# Fitting a minibinder to an archaeal kinase

How does a small protein cover greasy side chains and satisfy an open strand edge when charged residues surround both? This site poses that problem on a non-specific serine/threonine protein kinase from Nitrososphaerota, possibly shown here as a single domain.

Target: MKLLTRGAEAAVYLGDWFGEEAVFKVREPKQYRHPVLDSKIRRLRTLHEASFIAEARRLGVATPLIYFVDQERGEIVMQFLHGRRLKEIINDDVGSGADAVERWCREVGRYVARLHLGRIIHGDLTTSNFIVVGDRLALIDFGLAFYSTRLEDRAVDLHLLDMVAESAHHRVAERVTGAVLEGYREVMGEAEAEKVLRQLKEVERRGRYKKQVD

Starting binder: MKKKLTRKELIELFKELREKKGVSVLIFPGNLSDERKEEIIEQLKEAGFKNIFVINESDVKDD

Structure prediction before any mutation:
């Protein structure tokens, strides 16, 4: 297997799953935890993530197909998505004249609204976690996802996309943000979207205040 | 286990497994022969996965 990335919580590998190219996401034991507690945390987080991947699909958000889940080893085996990360597509669109930013970011907004209507907060909405496969958008990495209907949690979820637009895509940040919000309104509906957007302005104000102090 | 599940029931299964340790879930996403499925299950058992709950994606129905 080939290591793709190693994070604080899990390592991600590319490998073979009985003839299918697959992603192996493995939560490794943490030596700083008691072994029994560590095993329980890894087991529960593994099942938690698998559940959100499956539930997102039910809500009309394309996610990798799950092939295998082993809670004891903290392992999820899932479909490898042959496509391009949205981050790369947005950065390549600068100066091209193509409207890929609007097209895909609008679909991002629709996806986020579907999750929120399904009581799911993704928790890691970055342009690196969206993959375009042919003519479809897919969302990955539900490792931080949780259930909530709180306006604050929905606003924070969207705020991460705003921060990514500012930091990684500054030349087109307004195009990214505008398209995401357009798609969000389409699915969430105007009344509910307005509530979340009002809360988002409060979250953004607090973030700008932090930046100014630094 | 040969049970057709709705997608909602599949999601509920993952939630219920939070209360049970030692279970692995194997999901076959395609049109594999029964012979090939049994071969895969046997290889996983030989690799040390003792309690495998098997799901066929083609048997999963929308709600």
């Amino acid at each position: 297997m080939k290591l793709l990335t190693r994070g604080a919580e899990a390592a991600v590998y590319l490998g073979d799953w009985f003839g299918e190219e697959a992603v192996f996401k493995v939560r490794e034991p943490k030596q700083y935890r008691h072994p029994v507690l560590d095993s329980k945390i890894r087991r529960l987080r593994t099942l938690h993530e698998a559940s959100f991947i499956a539930e997102a699909r039910r809500l009309g958000v394309a996610t990798p197909l799950i092939y295998f889940v082993d809670q004891e080893r903290g392992e999820i085996v899932m479909q490898f998505l042959h496509g391009r990360r949205l981050k790369e597509i947005i950065n390549d669109d600068v100066g091209s004249g193509a409207d890929a930013v609007e097209r895909w970011c609008r679909e991002v907004g629709r996806y986020v609204a579907r999750l929120h209507l399904g009581r799911i907060i993704h928790g890691d909405l970055t342009t690196s976690n969206f993959i375009v496969v042919g003519d479809r958008l897919a969302l990955i990495d539900f490792g931080l996802a949780f259930y909530s209907t709180r306006l604050e949690d929905r606003a924070v979820d969207l705020h991460l996309l705003d921060m990514v637009a500012e930091s990684a895509h500054h030349r087109v940040a307004e195009r990214v943000t505008g398209a995401v919000l357009e798609g969000y309104r389409e699915v969430m509906g105007e009344a509910e979207a307005e509530k979340v957007l009002r809360q988002l302005k409060e979250v953004e104000r607090r973030g700008r205040y932090k930046k100014q102090v630094d | 286990m040969k049970k057709k599940l709705t997608r909602k029931e599949l999601i509920e299964l993952f939630k219920e497994l939070r209360e049970k340790k030692g279970v692995s879930v194997l999901i076959f996403p395609g049109n594999l022969s029964d012979e090939r499925k049994e071969e895969i299950i046997e290889q996983l058992k030989e690799a040390g996965f003792k309690n495998i709950f098997v799901i066929n994606e083609s048997d999963v129905k929308d709600d």

All structures and binding effects come from computation, and none is measured. Each round makes substitutions in the binder's parent sequence, the best so far. The residues contacted belong to the target.

## The paired strand and its flanking helices

Q: Binder Leu26, on the strand that pairs with the target, rests against target Phe68. Does Leu26 to Phe compromise recognition?

A: Yes, predicted recognition falls sharply, and no reliable complex emerges. A rigid ring may not fit where leucine does.

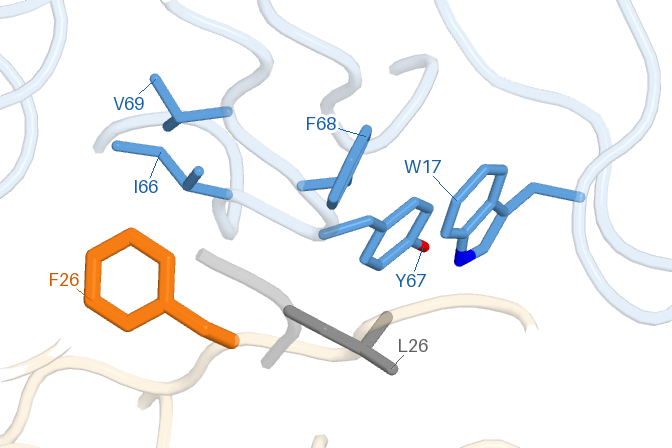
Leu26 to Phe near target Trp17, Tyr67 and Phe68, with the old side chain gray, the new one orange and target residues blue. The close-ups each come from a single predicted structure, whose polar contacts are dashed; a bond that most other predictions lack is treated as absent in the text.

Q: Say we engineer Ser24 to Gln, Gln43 to Met and Leu44 to Phe. The serine touches target Phe68 and hydrogen-bonds to Asp70, the glutamine meets Phe18, and the leucine contacts Trp17, Phe18 and Phe68. Gain, loss or no real change?

A: A large predicted loss, with the binder's placement uncertain. Together, the larger side chains may overcrowd this aromatic patch.

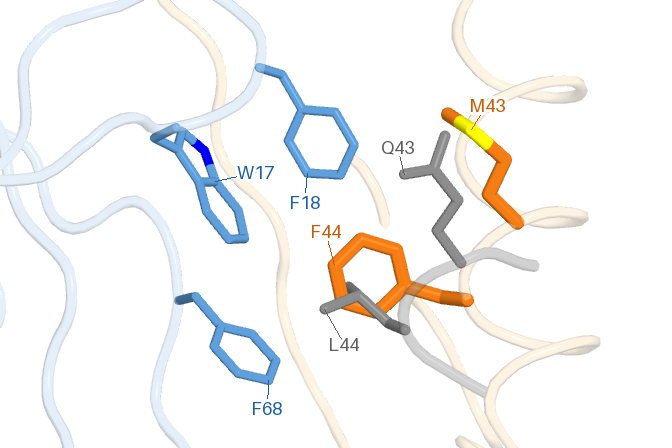
Leu44 to Phe and Gln43 to Met beside target Trp17, Phe18 and Phe68.

Q: Binder Leu17 contacts target Leu47, Lys21 lies against Arg43, and Asp63 forms a salt bridge with Arg58. Would a variant with Leu17 to Asp, Lys21 to Arg and Asp63 to Glu outcompete the parent sequence?

A: No, it would plausibly lose badly, and its position is unresolved. A carboxylate against leucine is the chief suspect, though untested alone.

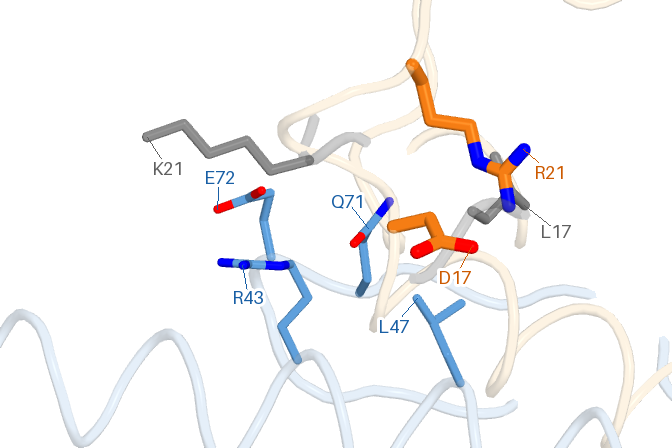
Lys21 to Arg and Leu17 to Asp, overlaid on the parent's pose near target Arg43 and Leu47.

Q: Predict the consequence of Phe14 to Ala, Leu17 to Thr and Ala47 to Ile. The phenylalanine covers target Ala50, Ser51, Ala54 and Val69, the leucine meets Leu47, and the alanine makes a backbone hydrogen bond to Arg73.

A: Probably much weaker engagement, with no dependable docking. Shrinking both helix residues may hollow out the interface, but the isoleucine could also contribute.

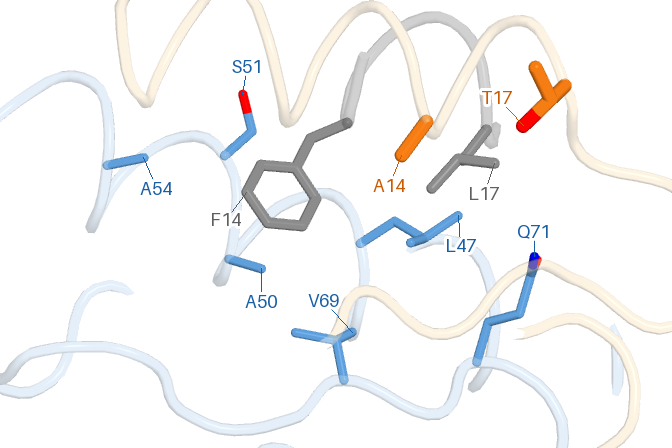
Phe14 to Ala and Leu17 to Thr, overlaid on the parent's pose near target Leu47, Ala50 and Val69.

Q: Binder Ile11, in the first helix, touches target Ala54, Glu55 and Arg58. Would Ile11 to Val tighten or loosen the grip?

A: Tighten it greatly, the model predicts. Valine keeps Ala54 and Glu55 but releases Arg58, while binder Phe14 now reaches target Ile66. Removing one methyl group may let the helix settle better. Val11 joins the parent sequence.

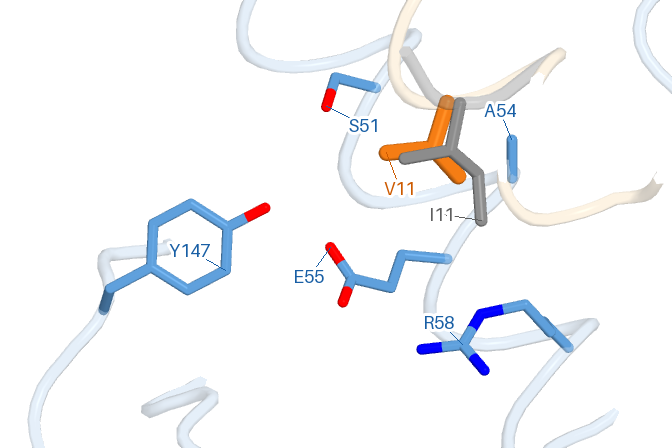
Ile11 to Val beside target Ala54, Glu55 and Arg58.

## The second helix and the loop beyond it

Q: Binder Arg36 hydrogen-bonds to the backbone of target Phe18. Does Arg36 to His compromise recognition?

A: Yes, severely in the prediction, which finds no trustworthy arrangement. Histidine is probably too short to supply a bond that this parent seems to need.

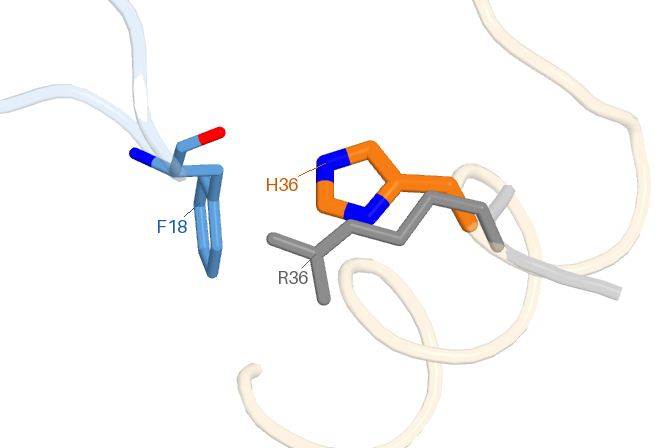
Arg36 to His, overlaid on the parent's pose beside target Phe18.

Q: Say we engineer Ile40 to Thr, where the isoleucine leans on target Phe18. Gain, loss or no real change?

A: A large computed loss. Threonine still touches the ring, but hydrogen bonds from binder Ser24 to target Asp70 and binder Ala47 to target Arg73 disappear. A smaller, more polar residue may seat the helix poorly.

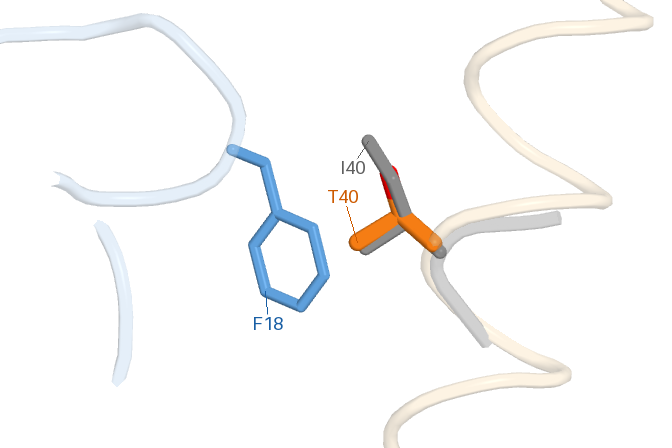
Ile40 to Thr beside target Phe18.

Q: Binder Gln43 also lies against target Phe18. Would the Gln43 to Ser variant outcompete the parent sequence?

A: No, it is expected to fall far behind. Serine retains the contact, so the cause is unclear. It may cover less of the ring or support the helix less well.

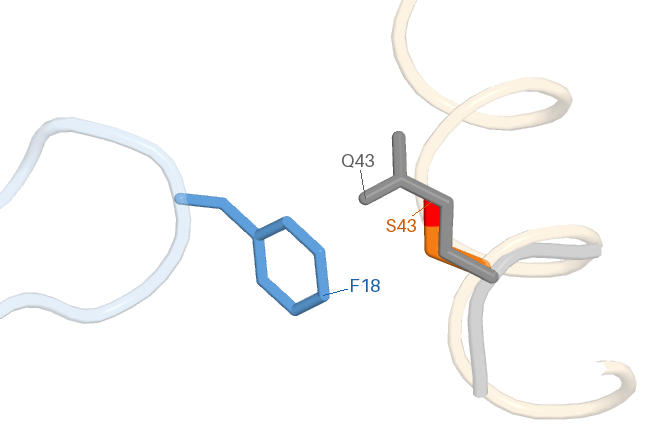
Gln43 to Ser beside target Phe18.

Q: Predict the consequence of Phe49 to Tyr, at a loop position touching target Phe68, Asp70 and Arg73.

A: Probably much weaker engagement. Tyrosine keeps those neighbors and adds hydrogen bonds to Arg73 and Glu75, while binder Lys21 leaves target Arg43. The contacts do not explain the drop, but added bonds evidently guarantee nothing.

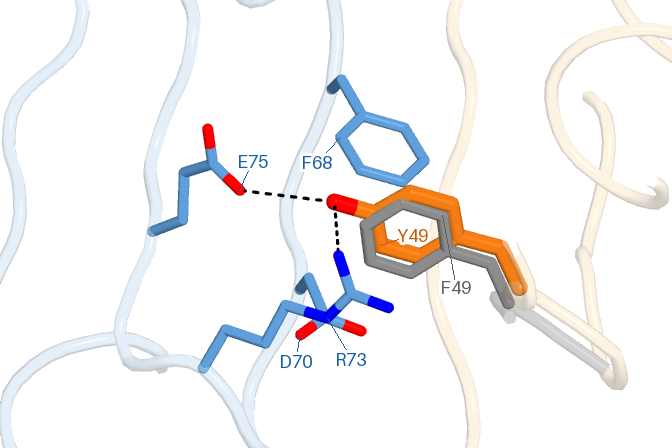
Phe49 to Tyr among target Phe68, Asp70, Arg73 and Glu75.

## The first helix and its turn

Q: Binder Leu17 sits against target Leu47. Would Leu17 to Met tighten or loosen the grip?

A: Loosen it considerably, by prediction. Methionine still meets Leu47 and shows a backbone hydrogen bond to Gln71. Leucine's branched shape may simply fit better than a flexible chain.

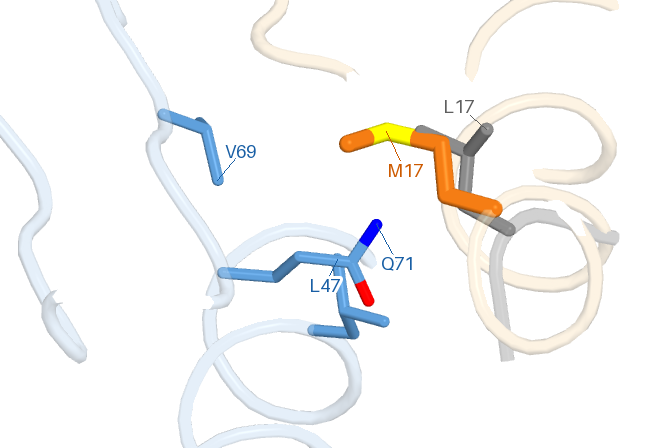
Leu17 to Met near target Leu47, Val69 and Gln71.

Q: Binder Arg7 lies on target Arg58 near the like-charged Arg57, Phe14 contacts Ala50, Ser51, Ile66 and Val69, and Val23 makes a backbone hydrogen bond to Gln71. Do Arg7 to His, Phe14 to Leu and Val23 to Tyr compromise recognition?

A: Yes, modelled recognition drops steeply and no clear binding mode remains. Losing the central ring is a plausible cause, though it is not isolated.

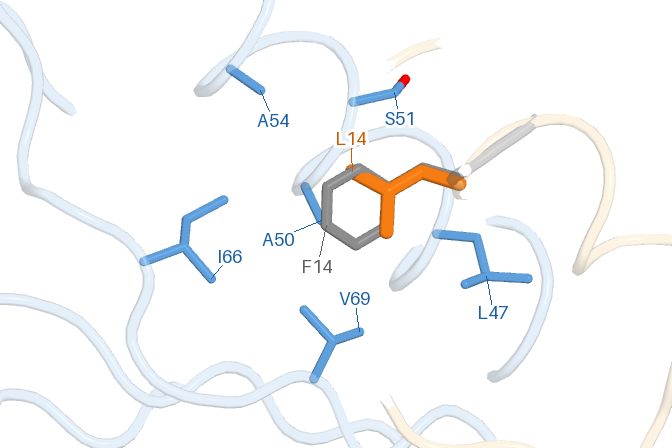
Phe14 to Leu near target Ala50, Ser51, Ile66 and Val69.

Q: Say we engineer Gly22 to Thr, in the turn whose backbone hydrogen-bonds to target Glu72. Gain, loss or no real change?

A: A large predicted loss. Threonine only grazes Glu72, and backbone hydrogen bonds from binder Arg18 to target Arg43 and binder Val23 to target Gln71 vanish. The turn probably needs a conformation that glycine adopts easily and threonine resists.

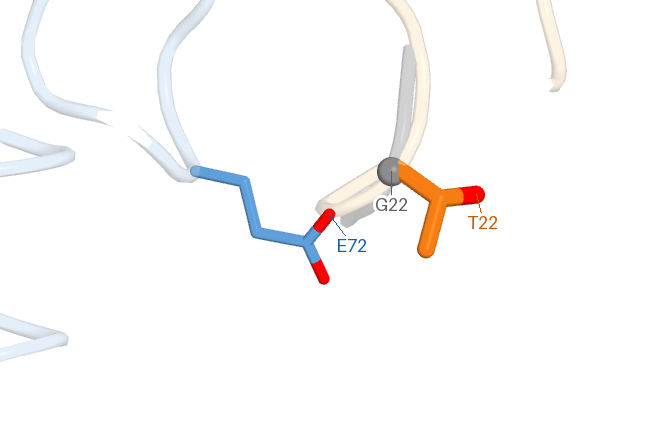
Gly22 to Thr beside target Glu72.

## Both flanks and the strand between them

Q: Binder Lys8 brushes target Arg58, Leu26 contacts Phe68, and Arg36 bonds to the Phe18 backbone. Would a variant with Lys8 to Arg, Leu26 to Phe and Arg36 to His outcompete the parent sequence?

A: No, it would plausibly lose by a wide margin, with no credible complex. The latter two substitutions have each been damaging alone, so little is learned about Arg8.

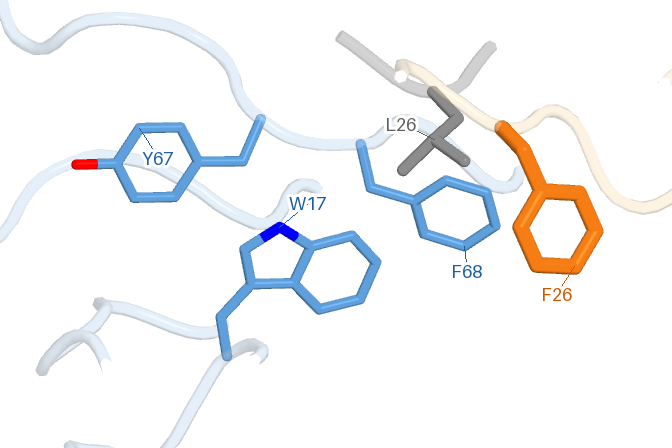
Leu26 to Phe beside target Trp17, Tyr67 and Phe68.

Q: Predict the consequence of Arg18 to His, Leu32 to Arg and Phe49 to Tyr. The arginine touches target Leu44 and makes a backbone hydrogen bond to Arg43, the leucine has no lasting partner, and the phenylalanine meets Phe68, Asp70 and Arg73.

A: Probably stronger engagement, and all three enter the parent sequence. His18 keeps only Leu44, Tyr49 keeps Phe68 and Asp70, and binder Lys21 stops resting on target Arg43. Arg32 lies against target Phe18, hydrogen-bonds to its backbone and forms a salt bridge with Glu20. That anchor is an attractive explanation, especially as Tyr49 alone fared poorly, but the credit belongs to the combination.

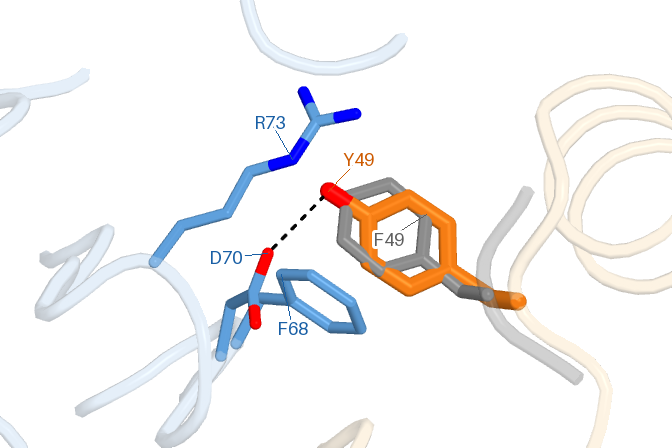
Phe49 to Tyr beside target Phe68, Asp70 and Arg73.

Q: Binder Arg7 still lies on target Arg58, Val11 touches Ala54 and Glu55, and Arg36 now only skims Phe18. Would Arg7 to Tyr, Val11 to Tyr and Arg36 to Val tighten or loosen the grip?

A: Loosen it markedly, the model suggests. Tyr7 keeps Arg58, Tyr11 shifts to Ser51, and Val36 finds no stable partner. Binder His18 gains target Leu47, but binder Leu10 loses Ala54 and Phe14 loses Ala54 and Val69. Bulk at position 11 may pry the helix away.

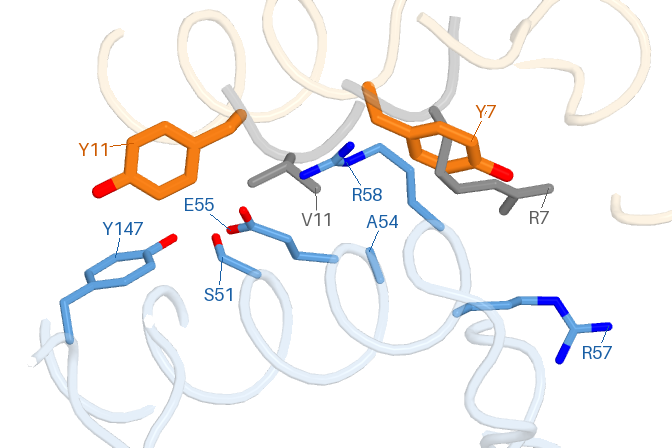
Arg7 to Tyr and Val11 to Tyr near target Ser51, Ala54, Glu55 and Arg58.

Q: Binder Leu26 still rests on target Phe68. Does Leu26 to Phe compromise recognition in this parent?

A: Yes, predicted recognition again collapses, leaving the placement doubtful. The apparent lack of room persists despite changes elsewhere.

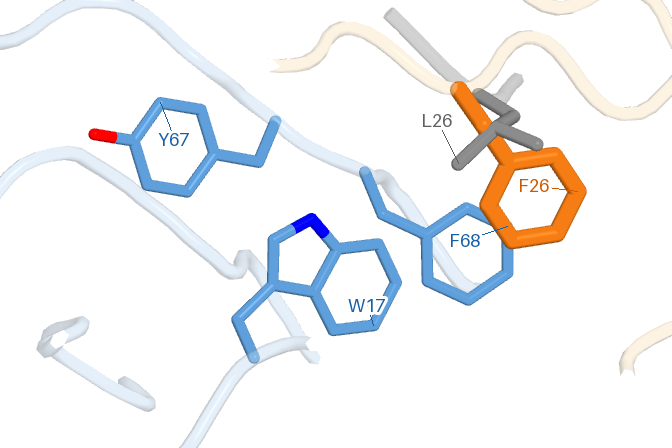
Leu26 to Phe near target Trp17, Tyr67 and Phe68.

Q: Say we engineer Arg7 to Lys, Lys21 to Pro and Arg36 to His. Arg7 touches target Arg58 near Arg57, Lys21 sits near the like-charged Arg43, and Arg36 skims Phe18. Gain, loss or no real change?

A: No real change is predicted, so the parent sequence stays. Lys7 keeps Arg58, Pro21 lightly brushes Gln71 and Glu72, His36 has no persistent contact, and binder Leu10 leaves target Ala54. His36 may be tolerated now because Arg32 supplies the bond to the Phe18 backbone.

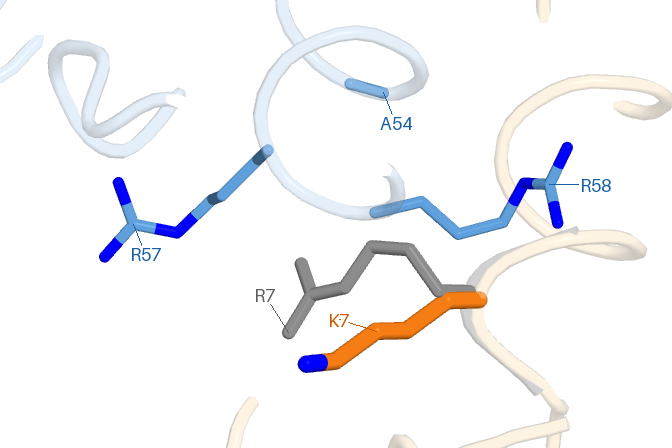
Arg7 to Lys near target Ala54, Arg57 and Arg58.

## The whole interface

The best design carries Ile11 to Val, Arg18 to His, Leu32 to Arg and Phe49 to Tyr. Its predicted binding is far better than the starting binder's, and its interface is modelled with confidence.

Best binder: MKKKLTRKELVELFKELHEKKGVSVLIFPGNRSDERKEEIIEQLKEAGYKNIFVINESDVKDD

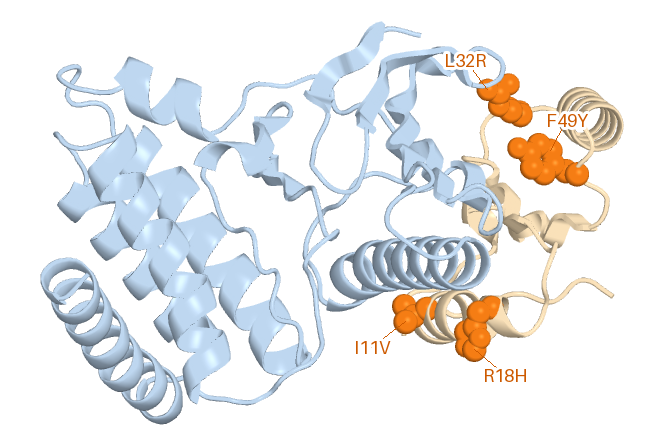
The whole final complex, with the target pale blue, the binder pale orange and side chains that differ from the start as orange spheres.

The predictions favor a binder whose Val25 and Ile27 pair backbone to backbone with target Val69 and Tyr67, with glycine in the preceding turn at 22 and leucine at 26 against target Phe68. Along the target's helix, they favor a small valine at binder position 11, the broad ring of Phe14 and a branched Leu17.

Around target Phe18, they favor keeping binder Ile40, Gln43 and Leu44, plus an arginine that reaches the target backbone. In the best design this is Arg32, which also pairs with target Glu20. They disfavor phenylalanine at 26, threonine in the turn, small polar replacements at 40 or 43 and, less certainly, bulk at 11 or charge at 17.